# Fitting a minibinder to an Orf172 domain protein

A phenylalanine in one of the target's loops lies among aromatic side chains from the second helix of a 63-residue minibinder. The target is a bacteriophage T5 Orf172 DNA-binding domain-containing protein from Paramarasmius palmivorus, possibly a single domain of it.

Target sequence: MLNTVSKVVSTLEKPLSSAEAPGSIYGFELVNEDPNGVLLFKIGRTERPVPVRQDEWIKKNCFGMDQVWVEDPVHVACCHRVESLVHKRLDEMGFERFTGYCSQCKHRHREIFIIPNRRSWDEVVKPLIEEIEAEVMKRA

Starting binder: DMERIQATEDLFVELSAAINAGDKDKAWIIFFQTWLVIVQIQNPESKARLMAELKELEDRIEQ

This is the structural model for those sequences.
């Protein structure tokens, strides 16, 4: 009944940033060449059209890995808040997250998750985005 | 787990060598490769120990 330690609940209680804006939550797999290796999935947000952001990520060529993008990103009214809460919720559900520097693209990544299979977008992440958007909008 | 633990220890040697050579780009590549092996380790005590060692090495990359 009580979830007094949830980072999702505590963040929902905070006021929205003045930078908050509508946008899309997107995802892509970073293709691991090891067929028995872990599945890596980056989850992000953009206020611009998803194909524009996709082109930017492809050009960065992070870790030298190919990318497989989801076809159905989710448009939300508060993309900064929703993305942050999705990341926190995945942490709480026990999904491991890579944090570290990529010398290829010259950026530190904090939002790459291990997923159990390629159906995880449809079965876990997208329903989670939709649930979180609904909770954010109830408080708006 | 035994193969992944040994692979991690071998990668720690390579990572340390890259750090000592000052080759930061190579060190970051090996860091990511090492993380990918450690996350597959099922024994939670071994995984946690090796992640802690990886973190110590990470701190050295930029020193």
């Amino acid at each position: 009944m009580l979830n007094t330690v949830s980072k999702v609940v505590s963040t929902l209680e905070k006021p929205l940033s003045s930078a908050e804006a509508p946008g899309s939550i997107y995802g892509f797999e970073l293709v691991n060449e090891d067929p028995n290796g872990v599945l890596l999935f980056k989850i992000g947000r953009t206020e611009r059209p998803v194909p524009v952001r996709q082109d930017e990520w492809i050009k960065k060529n992070c870790f030298g890995m190919d990318q497989v993008w989801v076809e159905d990103p989710v448009h939300v009214a508060c993309c900064h808040r929703v993305e942050s809460l999705v990341h926190k919720r995945l942490d709480e559900m026990g999904f491991e997250r890579f944090t570290g520097y990529c010398s290829q693209c010259k950026h530190r990544h904090r939002e790459i998750f291990i997923i159990p299979n390629r159906r995880s977008w449809d079965e876990v992440v997208k329903p989670l985005i939709e649930e979180i958007e609904a909770e954010v909008m109830k408080r708006a | 787990d035994m193969e992944r633990i040994q692979a991690t220890e071998d990668l720690f040697v390579e990572l340390s060598a890259a750090i000592n050579a000052g080759d930061k780009d190579k060190a970051w590549i090996i860091f990511f490769q090492t993380w990918l092996v450690i996350v597959q380790i099922q024994n939670p005590e071994s995984k946690a120990r090796l992640m802690a060692e990886l973190k110590e090495l990470e701190d050295r990359i930029e020193q």

All structures and effects here come from comparing computed models, not from measurement. Each round alters the parent sequence, the best design so far.

## Round 1: F31I+E58R

Would you expect F31I+E58R to loosen the binder's hold on the target?

Prediction: Yes, it loosens.

In helix 2, F31 rests against the target's F98, which isoleucine only grazes. In helix 3, reversing the charge of E58 trades its salt bridge with target R108 for a hydrogen bond to the target's T99 backbone. Binder E62 picks up R108 and W28 reaches target G100, but D25 loses its hydrogen bond to target S103. The gains apparently fall short of the losses.

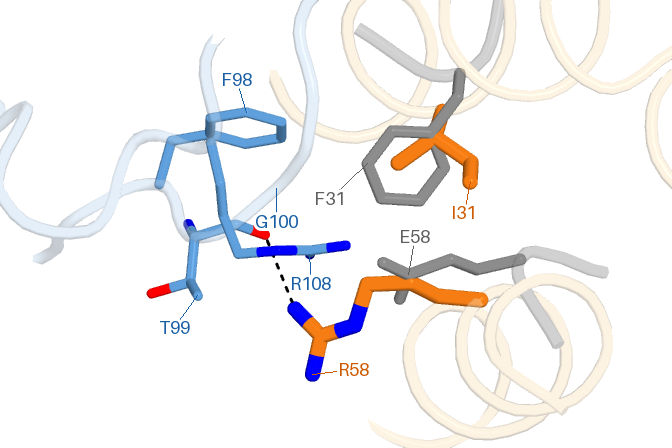
F31I+E58R near target F98, T99 and R108, with old side chains gray, new ones orange and target residues blue. These views use one predicted model apiece and draw its polar contacts as dashes; the text follows the consensus of the predictions, so the two can differ.

## Round 2: F32K+K47I

Might the F32K+K47I variant bind more poorly?

Prediction: Yes, much poorer binding is expected.

Binder F32, in helix 2, nestles against target F63, M65 and F98, while K47, in helix 3, pairs with target E96. The variant has no reliable placement. Putting a charge in a greasy patch and removing a salt bridge could each contribute.

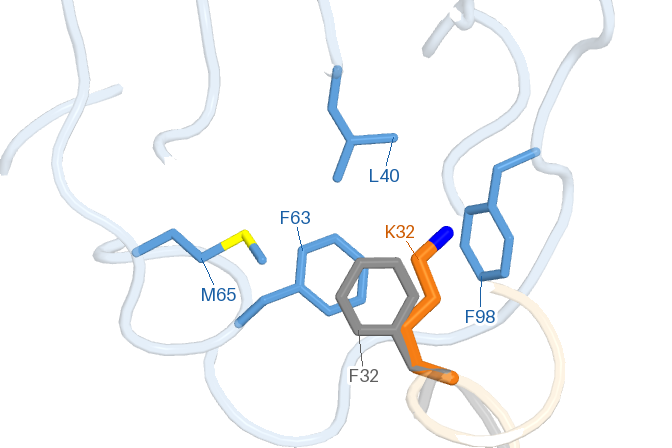
F32K overlaid on the parent's pose, near target F63, M65 and F98.

## Round 3: D25M+K47N

Does D25M+K47N weaken or strengthen the binder's grip?

Prediction: It weakens it greatly.

The binder's D25, in helix 2, hydrogen-bonds to the backbone of target S103. Methionine is a poor substitute for that polar group, and neutral asparagine cannot form a salt bridge with target E96. No convincing complex emerges to show which matters more.

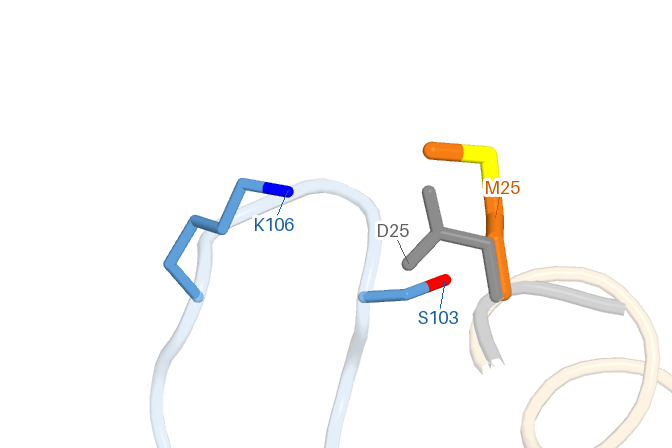
D25M overlaid on the parent's pose, near target S103 and K106.

## Round 4: W28I+F32L

Is the effect of W28I+F32L on affinity enhancing, neutral or detrimental?

Prediction: Strongly detrimental.

Binder W28, in helix 2, lies against Y101 on a target strand. Both replacements stay hydrophobic, yet the docking becomes uncertain. Smaller, branched side chains may cover this aromatic surface less well than flat rings.

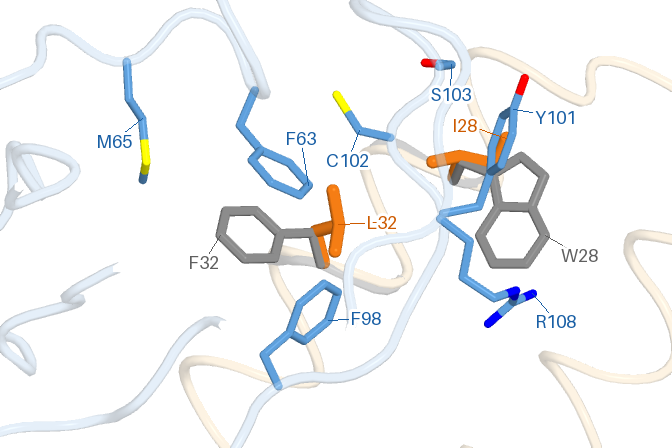
W28I+F32L overlaid on the parent's pose, near target F63, F98 and Y101.

## Round 5: F31E+L36F

Would you expect F31E+L36F to loosen the hold?

Prediction: Yes, it loosens sharply.

Glutamate brings a charge where the binder's F31 meets target F98. Further along helix 2, phenylalanine adds bulk where L36 meets target L40. Either could disturb the fit, though the variant's position is too doubtful to tell.

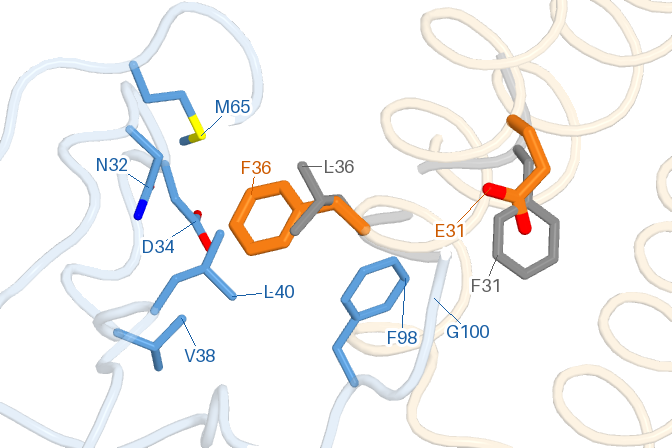
F31E+L36F near target L40, M65 and F98.

## Round 6: W35I+L36Q

Might the W35I+L36Q variant bind more poorly?

Prediction: Yes, binding should be far poorer.

The binder's W35 spans target L40, R97, F98 and I114 from the middle of helix 2. Isoleucine lacks that breadth, and glutamine makes the neighbouring position polar. Lost hydrophobic packing plausibly explains why the model cannot settle on a binding mode.

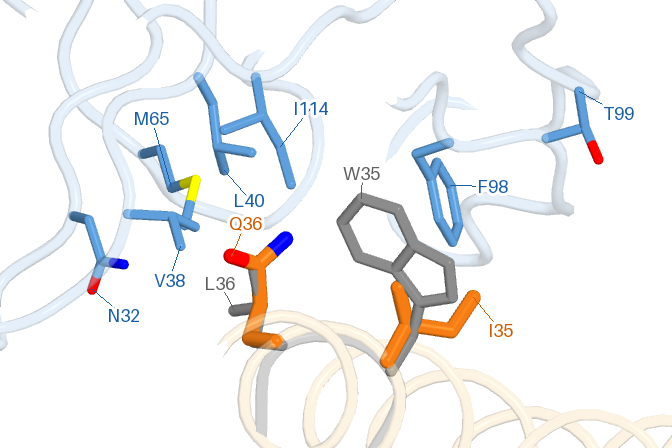
W35I+L36Q overlaid on the parent's pose, near target L40, F98 and I114.

## Round 7: F32M+Q40M

Does F32M+Q40M weaken or strengthen the grip?

Prediction: It weakens it severely.

Flexible methionines replace both the binder's F32 ring and Q40, which leans on target V38 from late in helix 2. No dependable pose results. Losing the ring is a suspect again, although the Q40 substitution may share the cost.

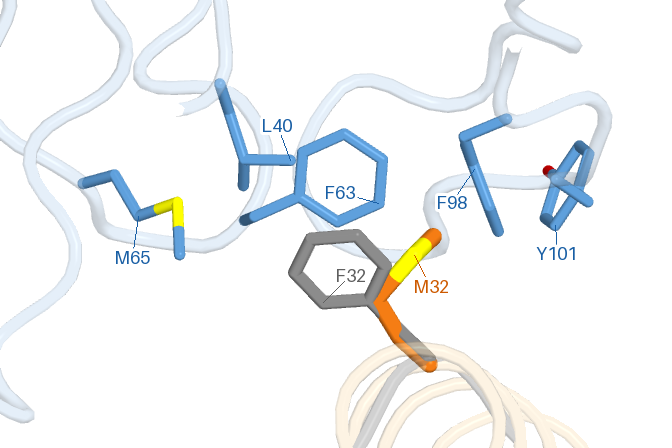
F32M overlaid on the parent's pose, near target F63, M65 and F98.

## Round 8: W28L+E58W

How would you classify W28L+E58W: enhancing, neutral or detrimental?

Prediction: Highly detrimental.

The binder gives up the ring facing target Y101 and the acid facing target R108. Tryptophan can stack against arginine, but there is no sign of such compensation in this poorly defined complex.

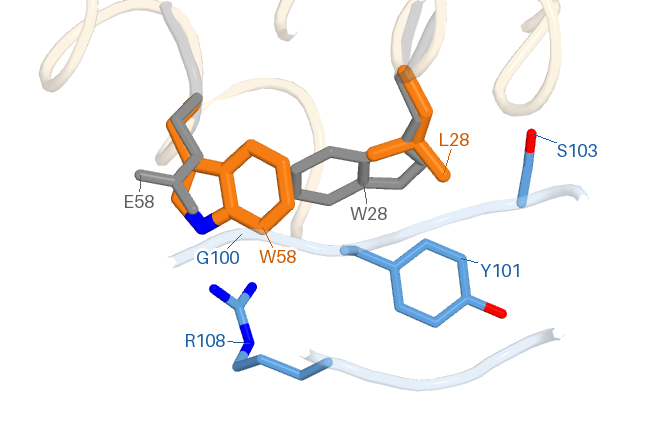
W28L+E58W overlaid on the parent's pose, near target Y101 and R108.

## Round 9: L36M+V39F

Would you expect L36M+V39F to loosen the hold?

Prediction: Yes, by a large margin.

In helix 2, the small V39 fits against target V38 and I114. Phenylalanine may crowd that space, while methionine changes the shape presented to target L40. The binder finds no clear seat, so crowding remains a guess.

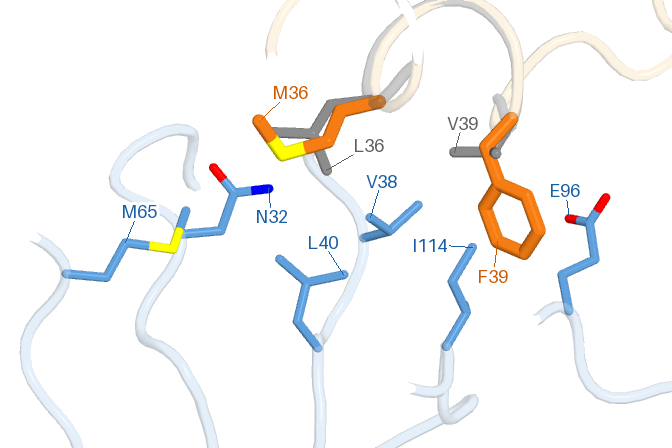
L36M+V39F overlaid on the parent's pose, near target V38, L40 and I114.

## Round 10: W28Y+Q40R

Might the W28Y+Q40R variant bind more poorly?

Prediction: No, it should bind better.

Tyrosine keeps an aromatic ring against target Y101. Arginine retains Q40's contact with target V38 and reaches further along that loop, forming a salt bridge with D34, lying against N36 and hydrogen-bonding to its backbone. These additions offer a likely explanation, though neither substitution is tested alone. Both enter the parent sequence.

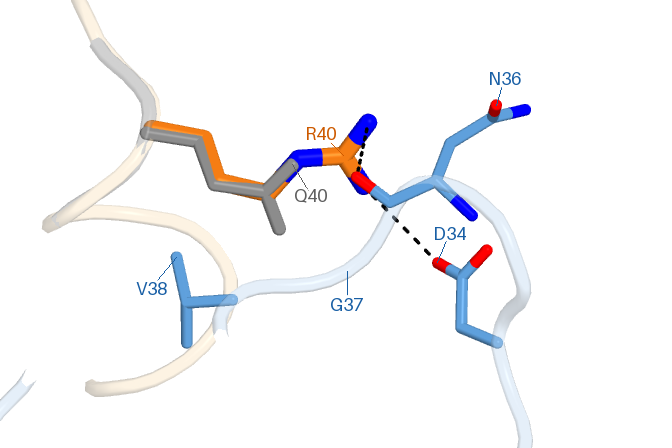
Q40R near target D34, N36 and V38.

## Round 11: R4F+I29D

Does R4F+I29D weaken or strengthen the grip?

Prediction: It strengthens it.

In helix 2, I29 only brushes target S103, whereas aspartate hydrogen-bonds to it, a natural match for serine. Position 4, in helix 1, makes no lasting target contact either way, and binder R40 stops resting against target N36. The new bond may explain the gain, but an indirect effect of R4F is possible. Both substitutions carry forward.

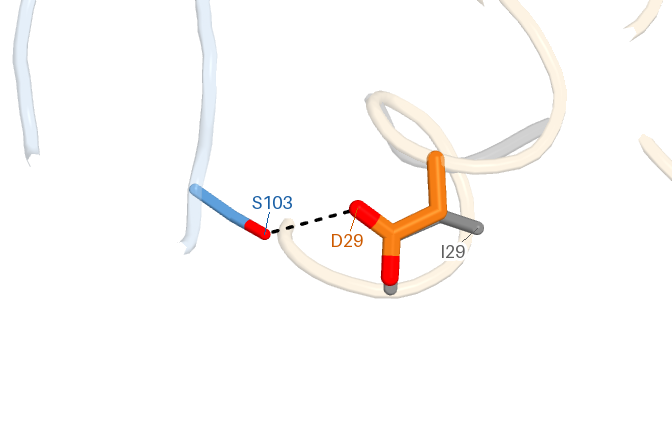
I29D beside target S103.

## Round 12: A7T+E62D

Is A7T+E62D enhancing, neutral or detrimental for affinity?

Prediction: Essentially neutral.

Binder positions 7, in helix 1, and 62, in helix 3, have no stable target contact before or after, which probably explains the tolerance. The parent sequence stays.

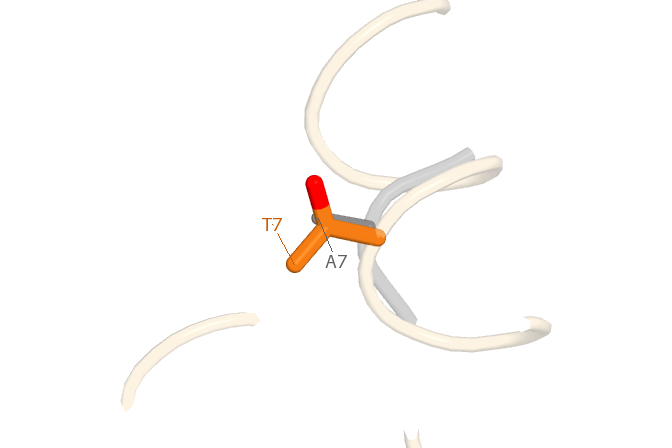
A7T, with no target residue close enough to draw.

## Round 13: D10S+E45Q

Would you expect D10S+E45Q to loosen the hold?

Prediction: No, the hold is about the same.

The binder sheds negative charge in helices 1 and 3, but neither the old nor the new side chains consistently engage the target. The substitutions are not kept.

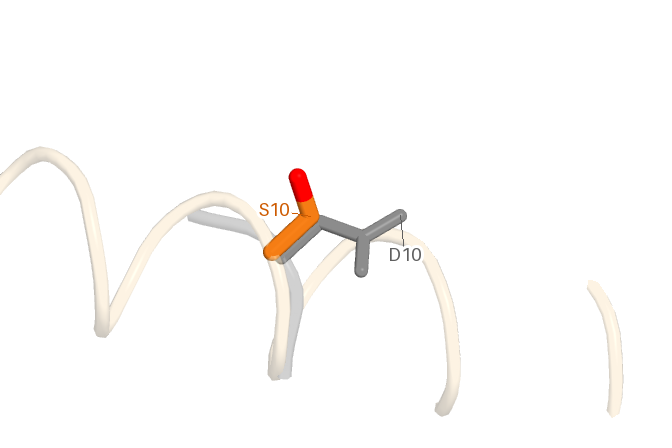
D10S, with no target residue within drawing range.

## Round 14: F32L+V39L

Might the F32L+V39L variant bind more poorly?

Prediction: Yes, far poorer binding is expected.

In the current parent sequence, F32 also reaches target L40, and V39 also touches target E96. Leucine removes the ring from one and enlarges the other, leaving the pose unresolved. Shape seems to matter beyond hydrophobicity alone.

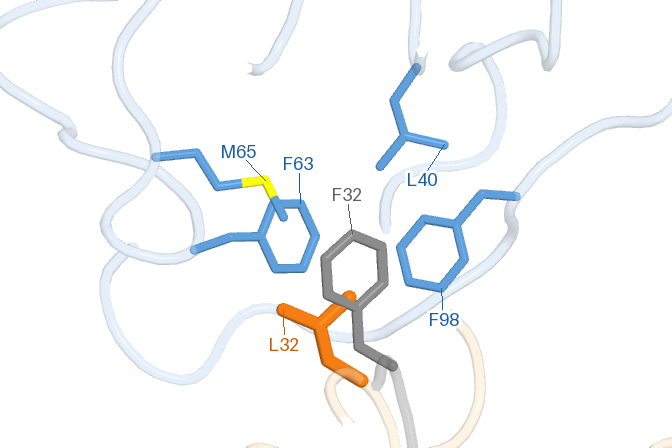
F32L near target L40, F63, M65 and F98.

## Round 15: Y28M+E58W

Does Y28M+E58W weaken or strengthen the grip?

Prediction: It weakens it drastically.

As in round 8, the binder loses its ring beside target Y101 and its acidic partner for target R108, and cannot be placed with confidence. The improvements since then apparently cannot offset this pairing.

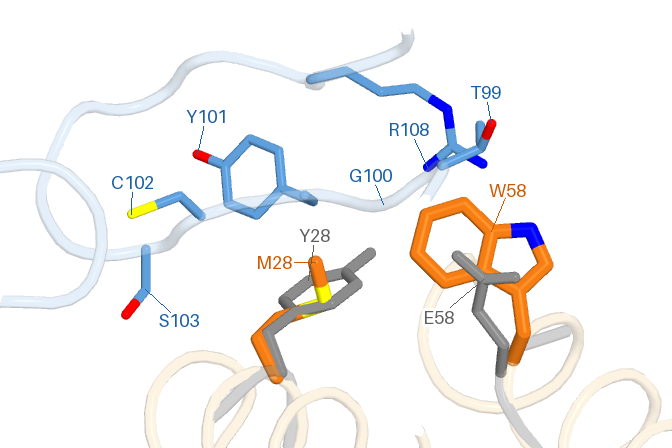
Y28M+E58W overlaid on the parent's pose, near target Y101 and R108.

## Round 16: F32H+L36E

How would you classify F32H+L36E: enhancing, neutral or detrimental?

Prediction: Very detrimental.

Histidine keeps a ring at binder position 32, but a smaller, polar one, and glutamate offers a charge to target L40. The modelled arrangement is unreliable, perhaps because this greasy patch cannot repay the cost of stripping water from polar groups.

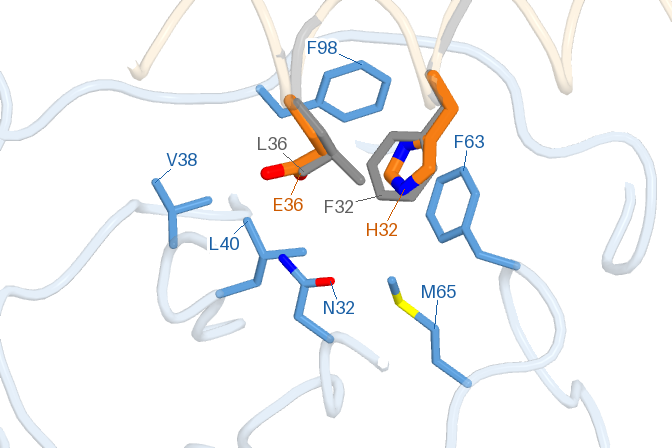
F32H+L36E overlaid on the parent's pose, near target L40, F63 and F98.

## Round 17: Y28M+V39I

Would you expect Y28M+V39I to loosen the hold?

Prediction: Yes, it loosens a great deal.

Methionine still touches target Y101. Isoleucine keeps target V38 and E96 but loses I114, and binder W35 parts from target L40. The extra methyl group may displace the helix, or the missing ring may provide poorer packing despite the surviving contact.

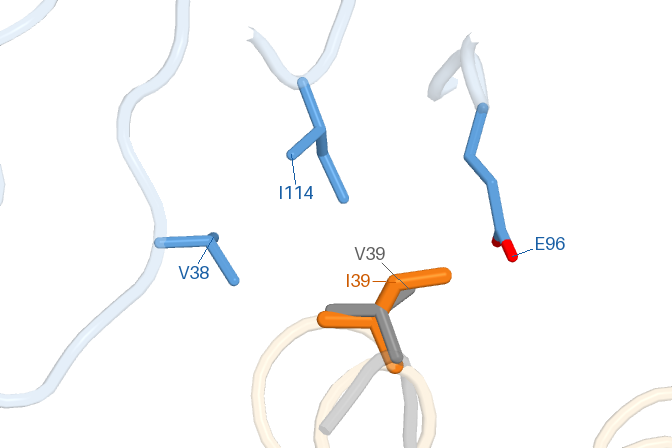
V39I near target V38, E96 and I114.

## Round 18: S16D+E62D

Might the S16D+E62D variant bind more poorly?

Prediction: No, binding should be similar.

Neither binder position, in helix 1 or helix 3, holds a persistent target contact before or after substitution. Extra negative charge here seems to matter little, and the parent sequence stands.

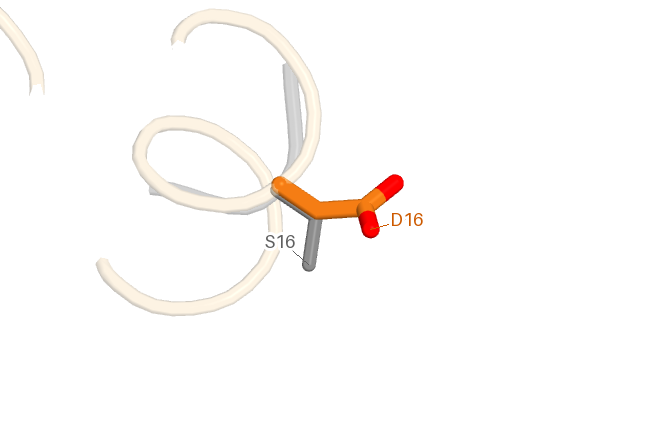
S16D, with no target residue near enough to show.

## What this target wants

The best design comes from round 11. It carries R4F+W28Y+I29D+Q40R and is predicted to bind far better than the start, with a confidently modelled interface.

Final binder: DMEFIQATEDLFVELSAAINAGDKDKAYDIFFQTWLVIVRIQNPESKARLMAELKELEDRIEQ

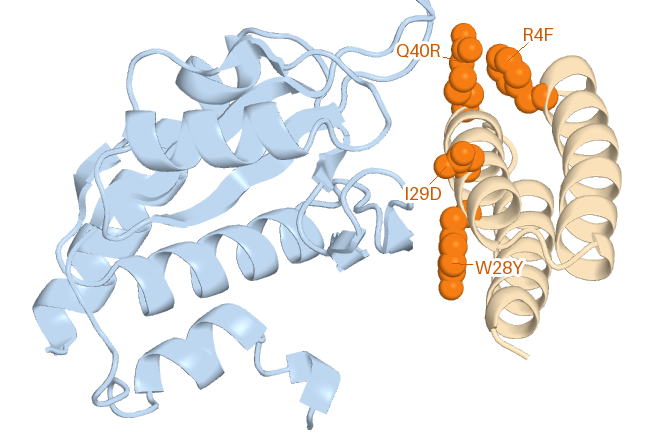
The final complex, with the target pale blue, the binder pale orange and side chains that differ from the start as orange spheres.

The predictions favor a hydrophobic face on binder helix 2, with F31, F32 and W35 gathered around target F98, an aromatic residue at 28 against target Y101, L36 against target L40, and a compact valine at 39 by target V38 and I114.

Around that core they favor complementary polar groups: binder D25 for target K106, D29 for target S103, R40 for target D34 and the N36 backbone, K47 for target E96, and E58 for target R108.

They disfavor replacing the aromatic rings with aliphatic chains, putting polar groups in the core, enlarging position 39 and removing the charge pairs. Substitutions away from the interface seem to offer little. Because every round changes two positions, each single-residue preference remains an inference.